# Shaping a nanobody against an AbiEi antitoxin domain

The target was an AbiEi antitoxin C-terminal domain-containing protein from Brevibacterium: MTQLFTAGEGLSHHQLVSLELDGLLTPLTQQCWVASGEPITPTVRSNALTTPPVKHVAFSHETAYWVWWGDGMSPETTSVSATKRKRVRSIHDGFHIHETLVPHGHTVKLGKNYVTSESATLYALLFDLCEDRVPPETSVAQARDLLLRIPAEARVAFATFLRGLYRRPRLTRLRKLAHLADPLIAHLG

The starting binder was a 121-residue nanobody: QVQLQESGGGLVQAGGSLRLSCAASGRTSSIVLTGWYRQAPGKERELVATITARGNIFYADSVRGRFTIARDNAKNTVYLQMNSLNPEDTAVYYCNAYTFIDRYGRMPQYWGQGTQVTVSS

A model of the two together, with the target as the first chain:
Amino acid sequence: MTQLFTAGEGLSHHQLVSLELDGLLTPLTQQCWVASGEPITPTVRSNALTTPPVKHVAFSHETAYWVWWGDGMSPETTSVSATKRKRVRSIHDGFHIHETLVPHGHTVKLGKNYVTSESATLYALLFDLCEDRVPPETSVAQARDLLLRIPAEARVAFATFLRGLYRRPRLTRLRKLAHLADPLIAHLG
Amino acid sequence: QVQLQESGGGLVQAGGSLRLSCAASGRTSSIVLTGWYRQAPGKERELVATITARGNIFYADSVRGRFTIARDNAKNTVYLQMNSLNPEDTAVYYCNAYTFIDRYGRMPQYWGQGTQVTVSS
């Protein structure tokens, strides 16, 4: 099991930064490091994040994208979404609670934390790109950047996920966006 | 395995100086971080100064400008030069070292037995 080094749990923040400067540690978050050269998996990235102090949430949006496919450090603000219909009390420093509900069956436990599935993560990000105030060409460029950085298998799974959706806000626009951004998804129809 | 032995503690008048030594033995080539902590009666142990294998140094704010940490690689010894001592520096000073085990990403730590520093007014 890969060891994580969290500031204040044995080593101070300054000591961890000093070891990073020596090239021995690689930062994952502002407060968490891993030994340089260790494989950095989605589970390792999930474990490096602070567990939300509220129940029935999962990492989502940019945070979940980083968990699954990230390189380098996590986003400074940790995005979470509710996994149940109950209102999640907001306002914890460093967390952004999104209003959208995680689709049923699309919460995955990675190590000590919960994260939205790969497809639900992409769905949430593309949903946000379909806002009326976002120019269409900007939305395509940003969706392309998200989709073409990840493995083909994840993009195929997302195409299947999209085909299974119906009667959702912005669904026609979201499917069009994915088809315009990703030739593989367009081919699979 | 690493063993650490502190020396150089004692009684000194306020404004005086002491030099602490931490001699390391055993698998000393695996040491990546050496430092000094101190613990005054009734207080928690606190970090004083550290030095990495490549010479990156940190000082606690309370000692910056008064204390200097240095390493002599030939002797496997880390020194803490303590100048301008005041009674608030009175504590047991502990040497601490971390080693690095790449295979599992572990950094075990080792402690010395401690050396008493007493600063009289």

The site centered on a helical stretch of the target bearing His14, Gln15, Ser18, Leu19, Leu21 and Asp22. Beside it lay strand residues Leu25 and Ala35 and loop residues Gln3, Phe5, Gly10, Leu11, Leu24 and Glu38. The nanobody met the helix mainly through its CDR1 and CDR2 loops and framework, while CDR3 reached the neighboring hydrophobic residues.

All structures and binding effects here came from computation, not experiment. Numbering is sequential along each chain rather than by an antibody scheme. Every swap was in the nanobody, and each mutant was compared with its parent, the best design up to that point.

## CDR2 and CDR3 on either side of the site

The first mutant was Phe58Leu + Tyr98Ser + Arg106Leu. In CDR2, Phe58 had rested against target His14. In CDR3, Tyr98 had touched target Leu11 and hydrogen-bonded to the backbone of Gly10, while Arg106 had no stable partner. Computed binding was far weaker, and no reliable bound structure emerged. Losing both aromatic rings probably removed too much contact surface.

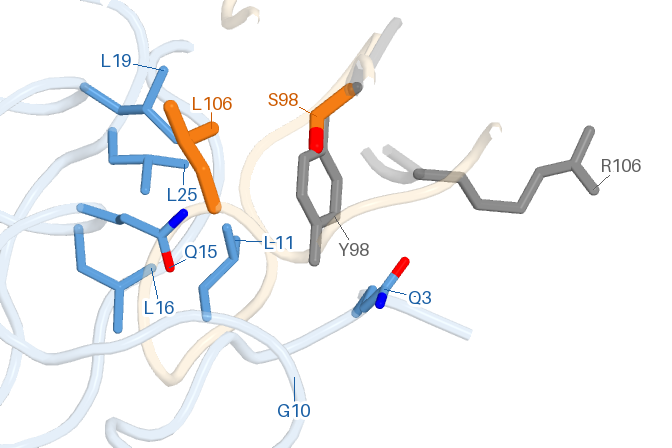
Tyr98Ser and Arg106Leu, overlaid on the parent's pose near target Gly10 and Leu11, with old side chains gray, new ones orange and target residues blue. The close-ups each come from a single predicted structure, whose polar contacts are dashed; only those that persist from model to model count as bonds in the text.

Asp102Lys + Met107Phe changed CDR3, where Asp102 had grazed target Glu38 and Met107 had lain against Phe5 and Leu19. Predicted affinity was higher than the parent's, and this mutant became the new parent. Phe107 kept the methionine's contacts and added target Leu11 and Leu25, whereas Lys102 only brushed Ser36. The ring plausibly filled the hydrophobic patch better, though removing an acid near Glu38 may also have helped.

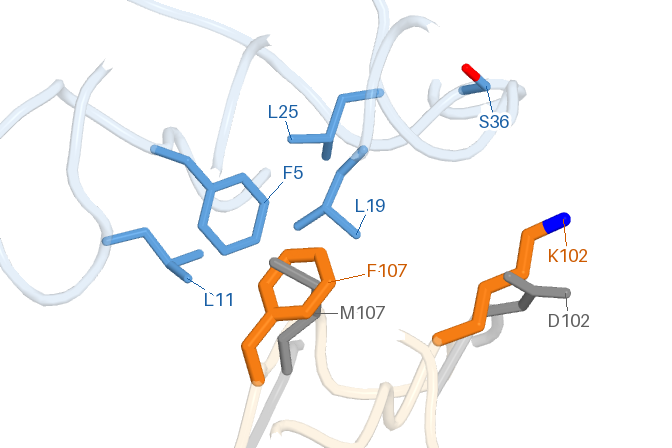
Met107Phe and Asp102Lys with target Phe5, Leu11, Leu19, Leu25 and Ser36.

Thr50Tyr + Thr52Asp altered CDR2. Thr50 had scarcely reached target Gln15, while Thr52 had sat against Ser18 and Asp22 and hydrogen-bonded to the latter. The model suggested that these swaps left affinity far lower, and it could not place the binder with confidence. Asp52 would have brought one carboxylate up to another, and tyrosine may have crowded the helix.

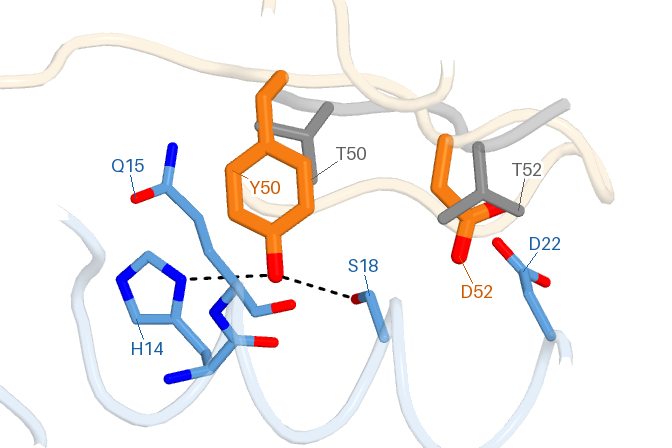
Thr50Tyr and Thr52Asp beside target Gln15, Ser18 and Asp22.

In Phe58Tyr + Gly105Asn + Pro108Tyr, the outgoing Phe58 had contacted target His14, Gly105 had skimmed Gln3 and Phe5, and Pro108 had made no lasting contact. Computed binding was tighter, so all three swaps were carried forward. Tyr58 stayed on His14, Tyr108 found no steady partner, and Asn105 hydrogen-bonded to target Glu38. That bond may have outweighed the loss of Tyr98's bond to target Gly10 and of Phe107's contacts with Leu11 and Leu19.

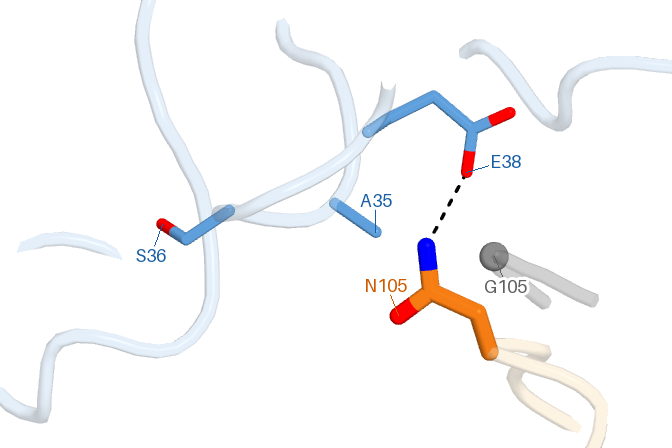
Gly105Asn near target Ala35, Ser36 and Glu38, with the parent overlaid on the new pose.

## The Asp22 region and the patch around Phe5

Next came Ala53Pro + Tyr58Phe + Phe107Met. Ala53 had lain at the fringe of target Asp22, and Tyr58 against His14. Phe107 had by then contacted target Gln3, Phe5, Leu24, Leu25 and Ala35, with a backbone hydrogen bond to Gln3. Predicted affinity fell far below the parent's. Positions 53 and 58 kept their partners, but Met107 reached only Phe5, Leu11 and Leu19, and Asn105 lost its bond to target Glu38. A less secure CDR3 was a likely cause, although proline could also have strained CDR2.

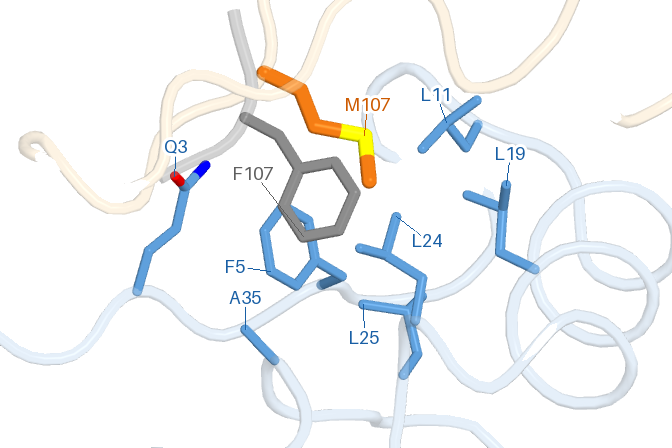
Phe107Met among target Phe5, Leu11, Leu19, Leu24, Leu25 and Ala35.

Arg54Lys + Asn105Asp + Arg106Lys changed polar residues. Arg54 had bonded through its backbone to target Asp22, Asn105 had bonded to Glu38, and Arg106 had touched Gln3 and bonded to the backbone of Met1. The model left affinity about where it was, and the parent was retained. Lys54 preserved the backbone bond, which needs no particular side chain. Lys106 lost steady contact and Asp105 sat near the like charge of target Glu38, costs perhaps offset by new bonds from Ala53 and Lys54 to target Asp22.

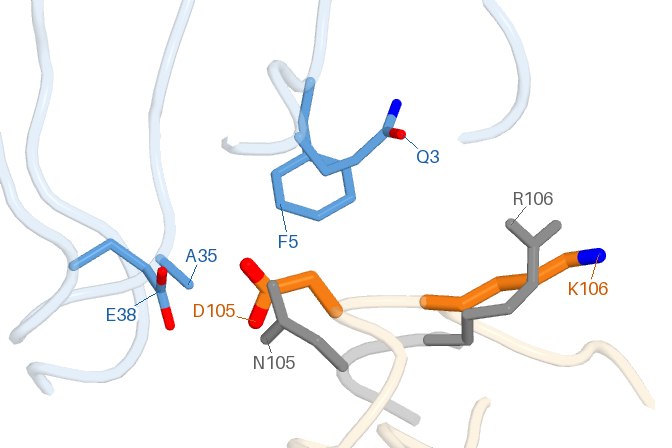
Asn105Asp and Arg106Lys near target Gln3 and Glu38, with the parent overlaid on the new pose.

Thr52Pro + Tyr98Leu + Phe107Pro replaced the threonine bonded to target Asp22, the tyrosine on Leu11 and the ring on the Phe5 patch. The calculation gave much weaker binding and no dependable pose. Proline has neither a hydroxyl nor a backbone NH to donate, and it restricts loop shape, so both loops may have lost their fit.

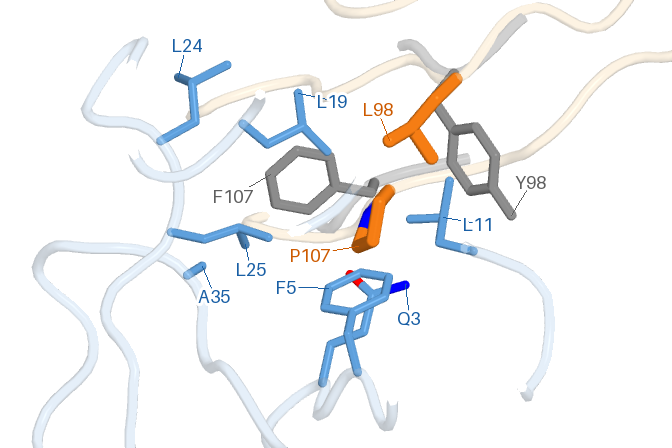
Phe107Pro and Tyr98Leu overlaid on the parent's pose, with target Phe5, Leu11, Leu24 and Leu25.

Thr52Tyr + Phe107Trp enlarged the side chains facing target Ser18 and Asp22 and the Phe5 patch. Relative to the parent, predicted affinity was far lower. Tyr52 bonded to target Ser18 but no longer to Asp22, and Trp107 stayed on the patch without reaching Ala35. Arg54 gained a salt bridge to target Asp22, yet Val32, Leu33 and Thr50 lost contacts with the helix. The extra bulk may have pried the surfaces apart.

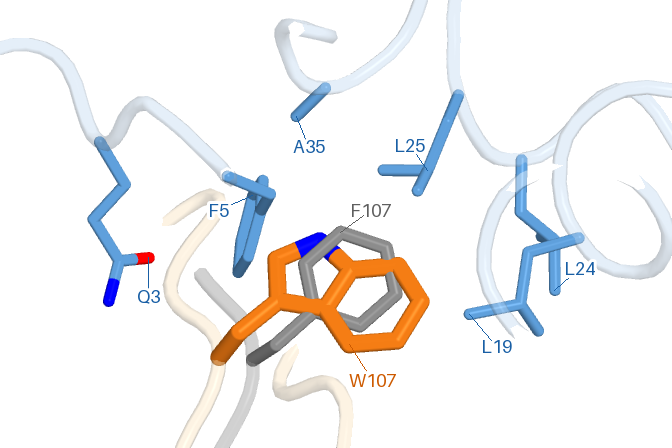
Phe107Trp against target Phe5, Leu19, Leu24 and Leu25.

Arg54Pro + Tyr58Ser + Phe107Arg changed the residues lying on target Asp22, His14 and the Phe5 patch, respectively. The model suggested a steep drop in affinity and settled on no convincing complex. Proline would have removed the backbone NH at 54, serine offered His14 little surface, and arginine put a charge among hydrophobic groups. Any of these could have been responsible.

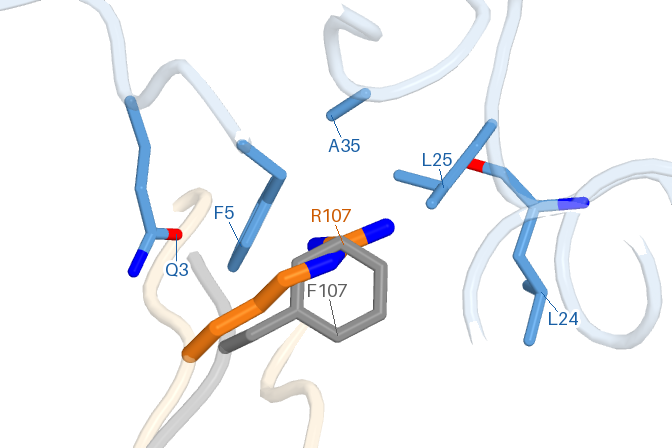
Phe107Arg overlaid on the parent's pose near target Phe5, Leu24, Leu25 and Ala35.

In Ala53Asp + Tyr58Glu + Phe107Val, the old residues had bordered target Asp22, leaned on His14 and covered the Phe5 patch, respectively. Computed binding was much weaker, with the binder's position uncertain. Asp53 might have been repelled by target Asp22, while valine was probably too short to span the patch.

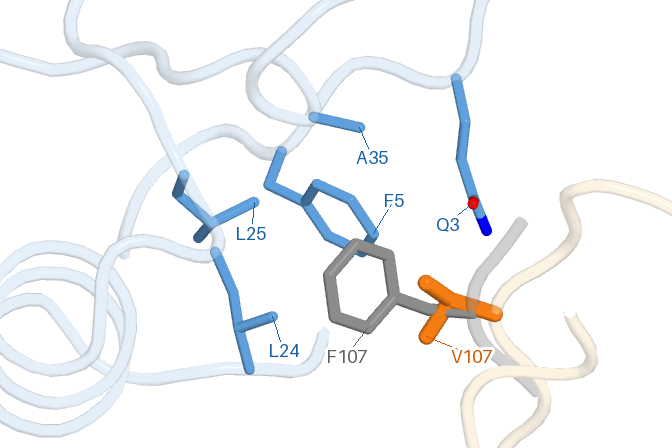
Phe107Val overlaid on the parent's pose near target Phe5, Leu24 and Leu25.

## The outer face of CDR3

Arg103Pro + Tyr104Glu + Gln109Glu replaced CDR3 residues that had no stable contact with the target. Predicted affinity rose above the parent's, and this mutant took its place. Glu104 just reached target Gln3, while Pro103 and Glu109 remained without steady partners, so their own contacts did not explain the gain. Elsewhere, Phe100 picked up target Phe5, Asn105 met Ala35, and the Ala53 backbone bonded to Asp22, although some helix contacts were lost. The swaps may have acted indirectly, through loop shape.

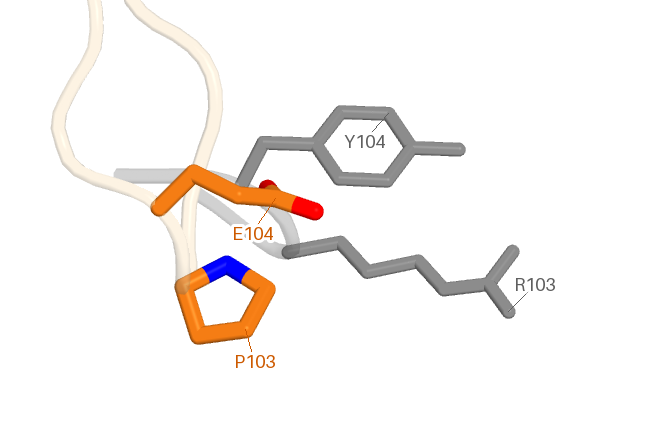
Tyr104Glu and Arg103Pro, with the parent overlaid on the new pose and no target residue close enough to draw.

## The helix face and its hydrophobic border

Val32Ile + Tyr58Asn + Tyr98Asp involved all three CDRs. Val32 had nestled against target Leu19 and Leu24, Tyr58 against His14, and Tyr98 against Leu11. The model put affinity far lower and yielded no trustworthy pose. Exchanging both rings for short polar groups, including a charge beside target Leu11, seemed more disruptive than the extra carbon at 32.

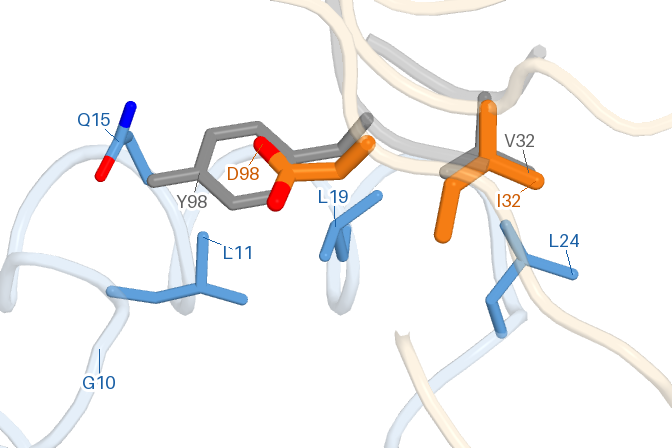
Val32Ile and Tyr98Asp near target Leu11, Leu19 and Leu24.

Before Ala53Gly + Phe107Met, the Ala53 backbone had bonded to target Asp22, and Phe107 had covered Phe5, Leu11, Leu19, Leu24 and Leu25. Computed binding was weaker. Gly53 kept the bond, but Met107 missed target Leu24, and Phe100 lost both Phe5 and Leu24. As in the earlier comparisons with methionine, the ring appeared to support better packing, though glycine may also have loosened CDR2.

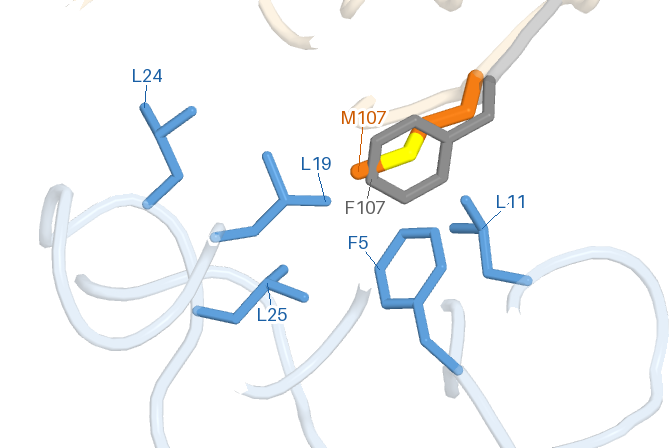
Phe107Met with target Phe5, Leu11, Leu19, Leu24 and Leu25.

Thr52Asn + Asn105Tyr replaced the side chains hydrogen-bonded to target Asp22 and Glu38, the second of which had also touched Ala35. Predicted affinity was far below the parent's, and the binding mode was unresolved. Both new residues could donate hydrogen bonds, but their different shapes may have put the donors out of position.

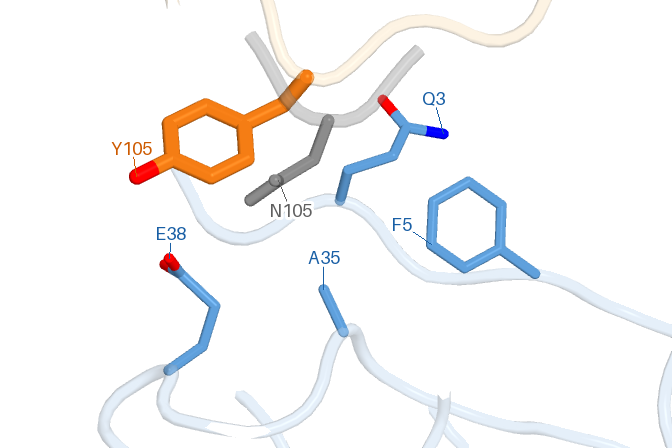
Asn105Tyr overlaid on the parent's pose near target Ala35 and Glu38.

In Leu33Phe + Tyr98Asn, the leucine of CDR1 had rested on target Gln15 and the tyrosine on Leu11. The model suggested that the pair left affinity lower than before. Phe33 spread over target Leu11, Gln15 and Leu19, while Asn98 hardly reached Leu11. A ring at 33 apparently did not compensate for the one removed at 98, or carried a cost of its own.

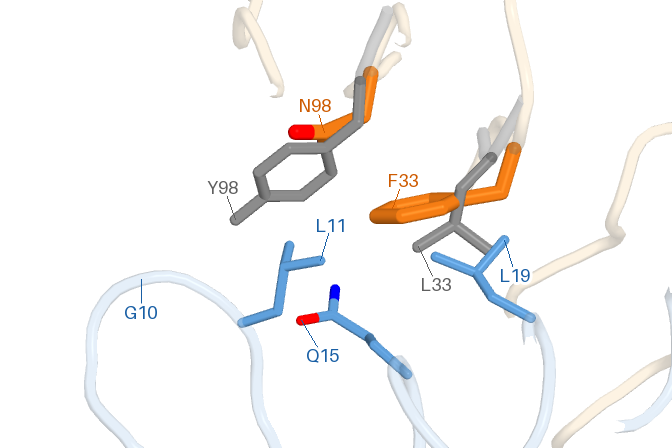
Leu33Phe and Tyr98Asn beside target Leu11, Gln15 and Leu19.

Tyr58Asp + Tyr98Leu + Phe100Leu removed the rings lying on target His14, on Leu11, and across Phe5, Leu24 and Ala35, respectively. The calculation gave weaker binding. Asp58 hydrogen-bonded to target His14 and Leu98 touched Leu11 and Leu19, but Leu100 merely grazed Leu24. Glu109 replaced framework Tyr37 as a hydrogen-bond partner of target Gln15. The new contacts probably fell short of the lost aromatic packing.

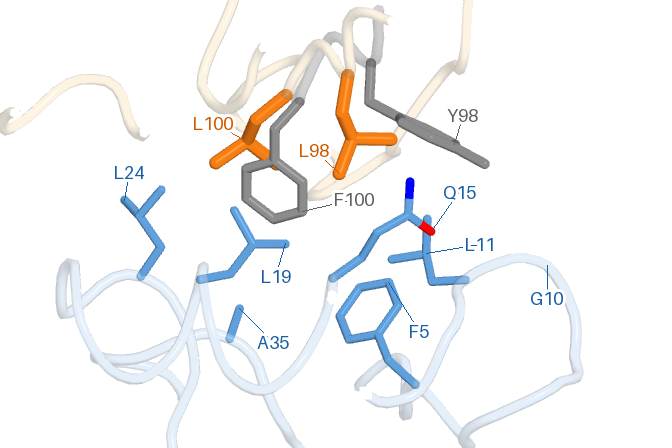
Tyr98Leu and Phe100Leu near target Phe5, Leu11, Leu19, Leu24 and Ala35.

Val32Leu + Gly55Leu + Tyr98Phe changed the valine on target Leu19 and Leu24, a CDR2 glycine at the edge of Asp22, and the tyrosine on Leu11. Predicted affinity was far lower than the parent's, with no credible bound arrangement. Glycine permits backbone angles that leucine resists, so the turn beside target Asp22 may have been distorted, though the other swaps could not be excluded.

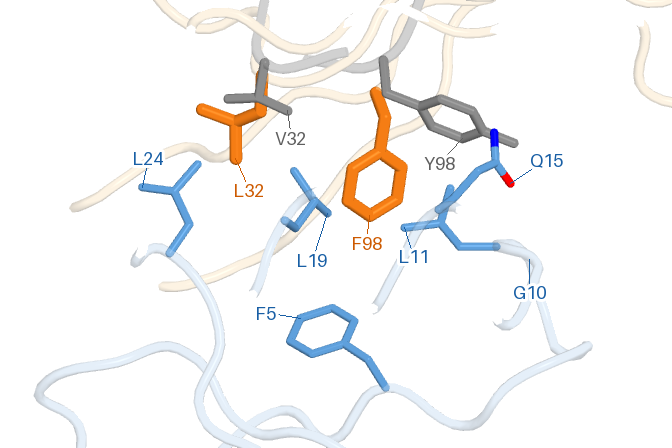
Tyr98Phe and Val32Leu near target Gly10, Leu11, Leu19 and Leu24.

## What the target asks of a binder

The best design carried Phe58Tyr + Asp102Lys + Arg103Pro + Tyr104Glu + Gly105Asn + Met107Phe + Pro108Tyr + Gln109Glu. It was predicted to bind far more tightly than the starting nanobody, through a confidently modelled interface.

Its sequence was: QVQLQESGGGLVQAGGSLRLSCAASGRTSSIVLTGWYRQAPGKERELVATITARGNIYYADSVRGRFTIARDNAKNTVYLQMNSLNPEDTAVYYCNAYTFIKPENRFYEYWGQGTQVTVSS

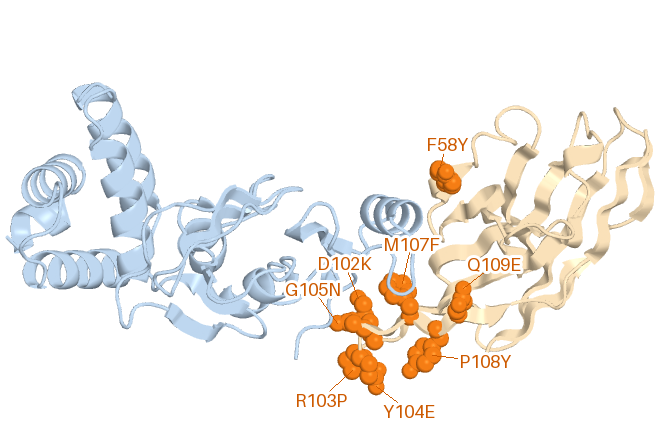
The final complex, with the target pale blue, the binder pale orange and side chains that differ from the start shown as orange spheres.

Because swaps always came in groups, no position's preference was established alone. Taken together, the predictions favored aromatic cover for the target's hydrophobic surface: binder Phe107 across Phe5, Leu11, Leu19, Leu24 and Leu25, Phe100 on Phe5, Leu24 and Ala35, and Tyr98 on Leu11. The binder's compact Val32 completed this cover at target Leu19 and Leu24.

Along the helix, they favored neutral hydrogen-bond donors around target Asp22, supplied by binder Thr52, Asn56 and the backbone at 53 and 54. An aromatic residue at 58 suited target His14, while binder Leu33 and Tyr37 held Gln15. Asn105 suited target Glu38, although aspartate was tolerated in one combination.

The predictions argued against replacing the binder's Thr52, bringing acids or prolines to the stretch facing target Asp22, and shrinking the aromatic residues at 58, 98, 100 or 107. At 107, mutants with methionine, tryptophan, valine, proline or arginine all had weaker predicted binding than their phenylalanine-bearing parents.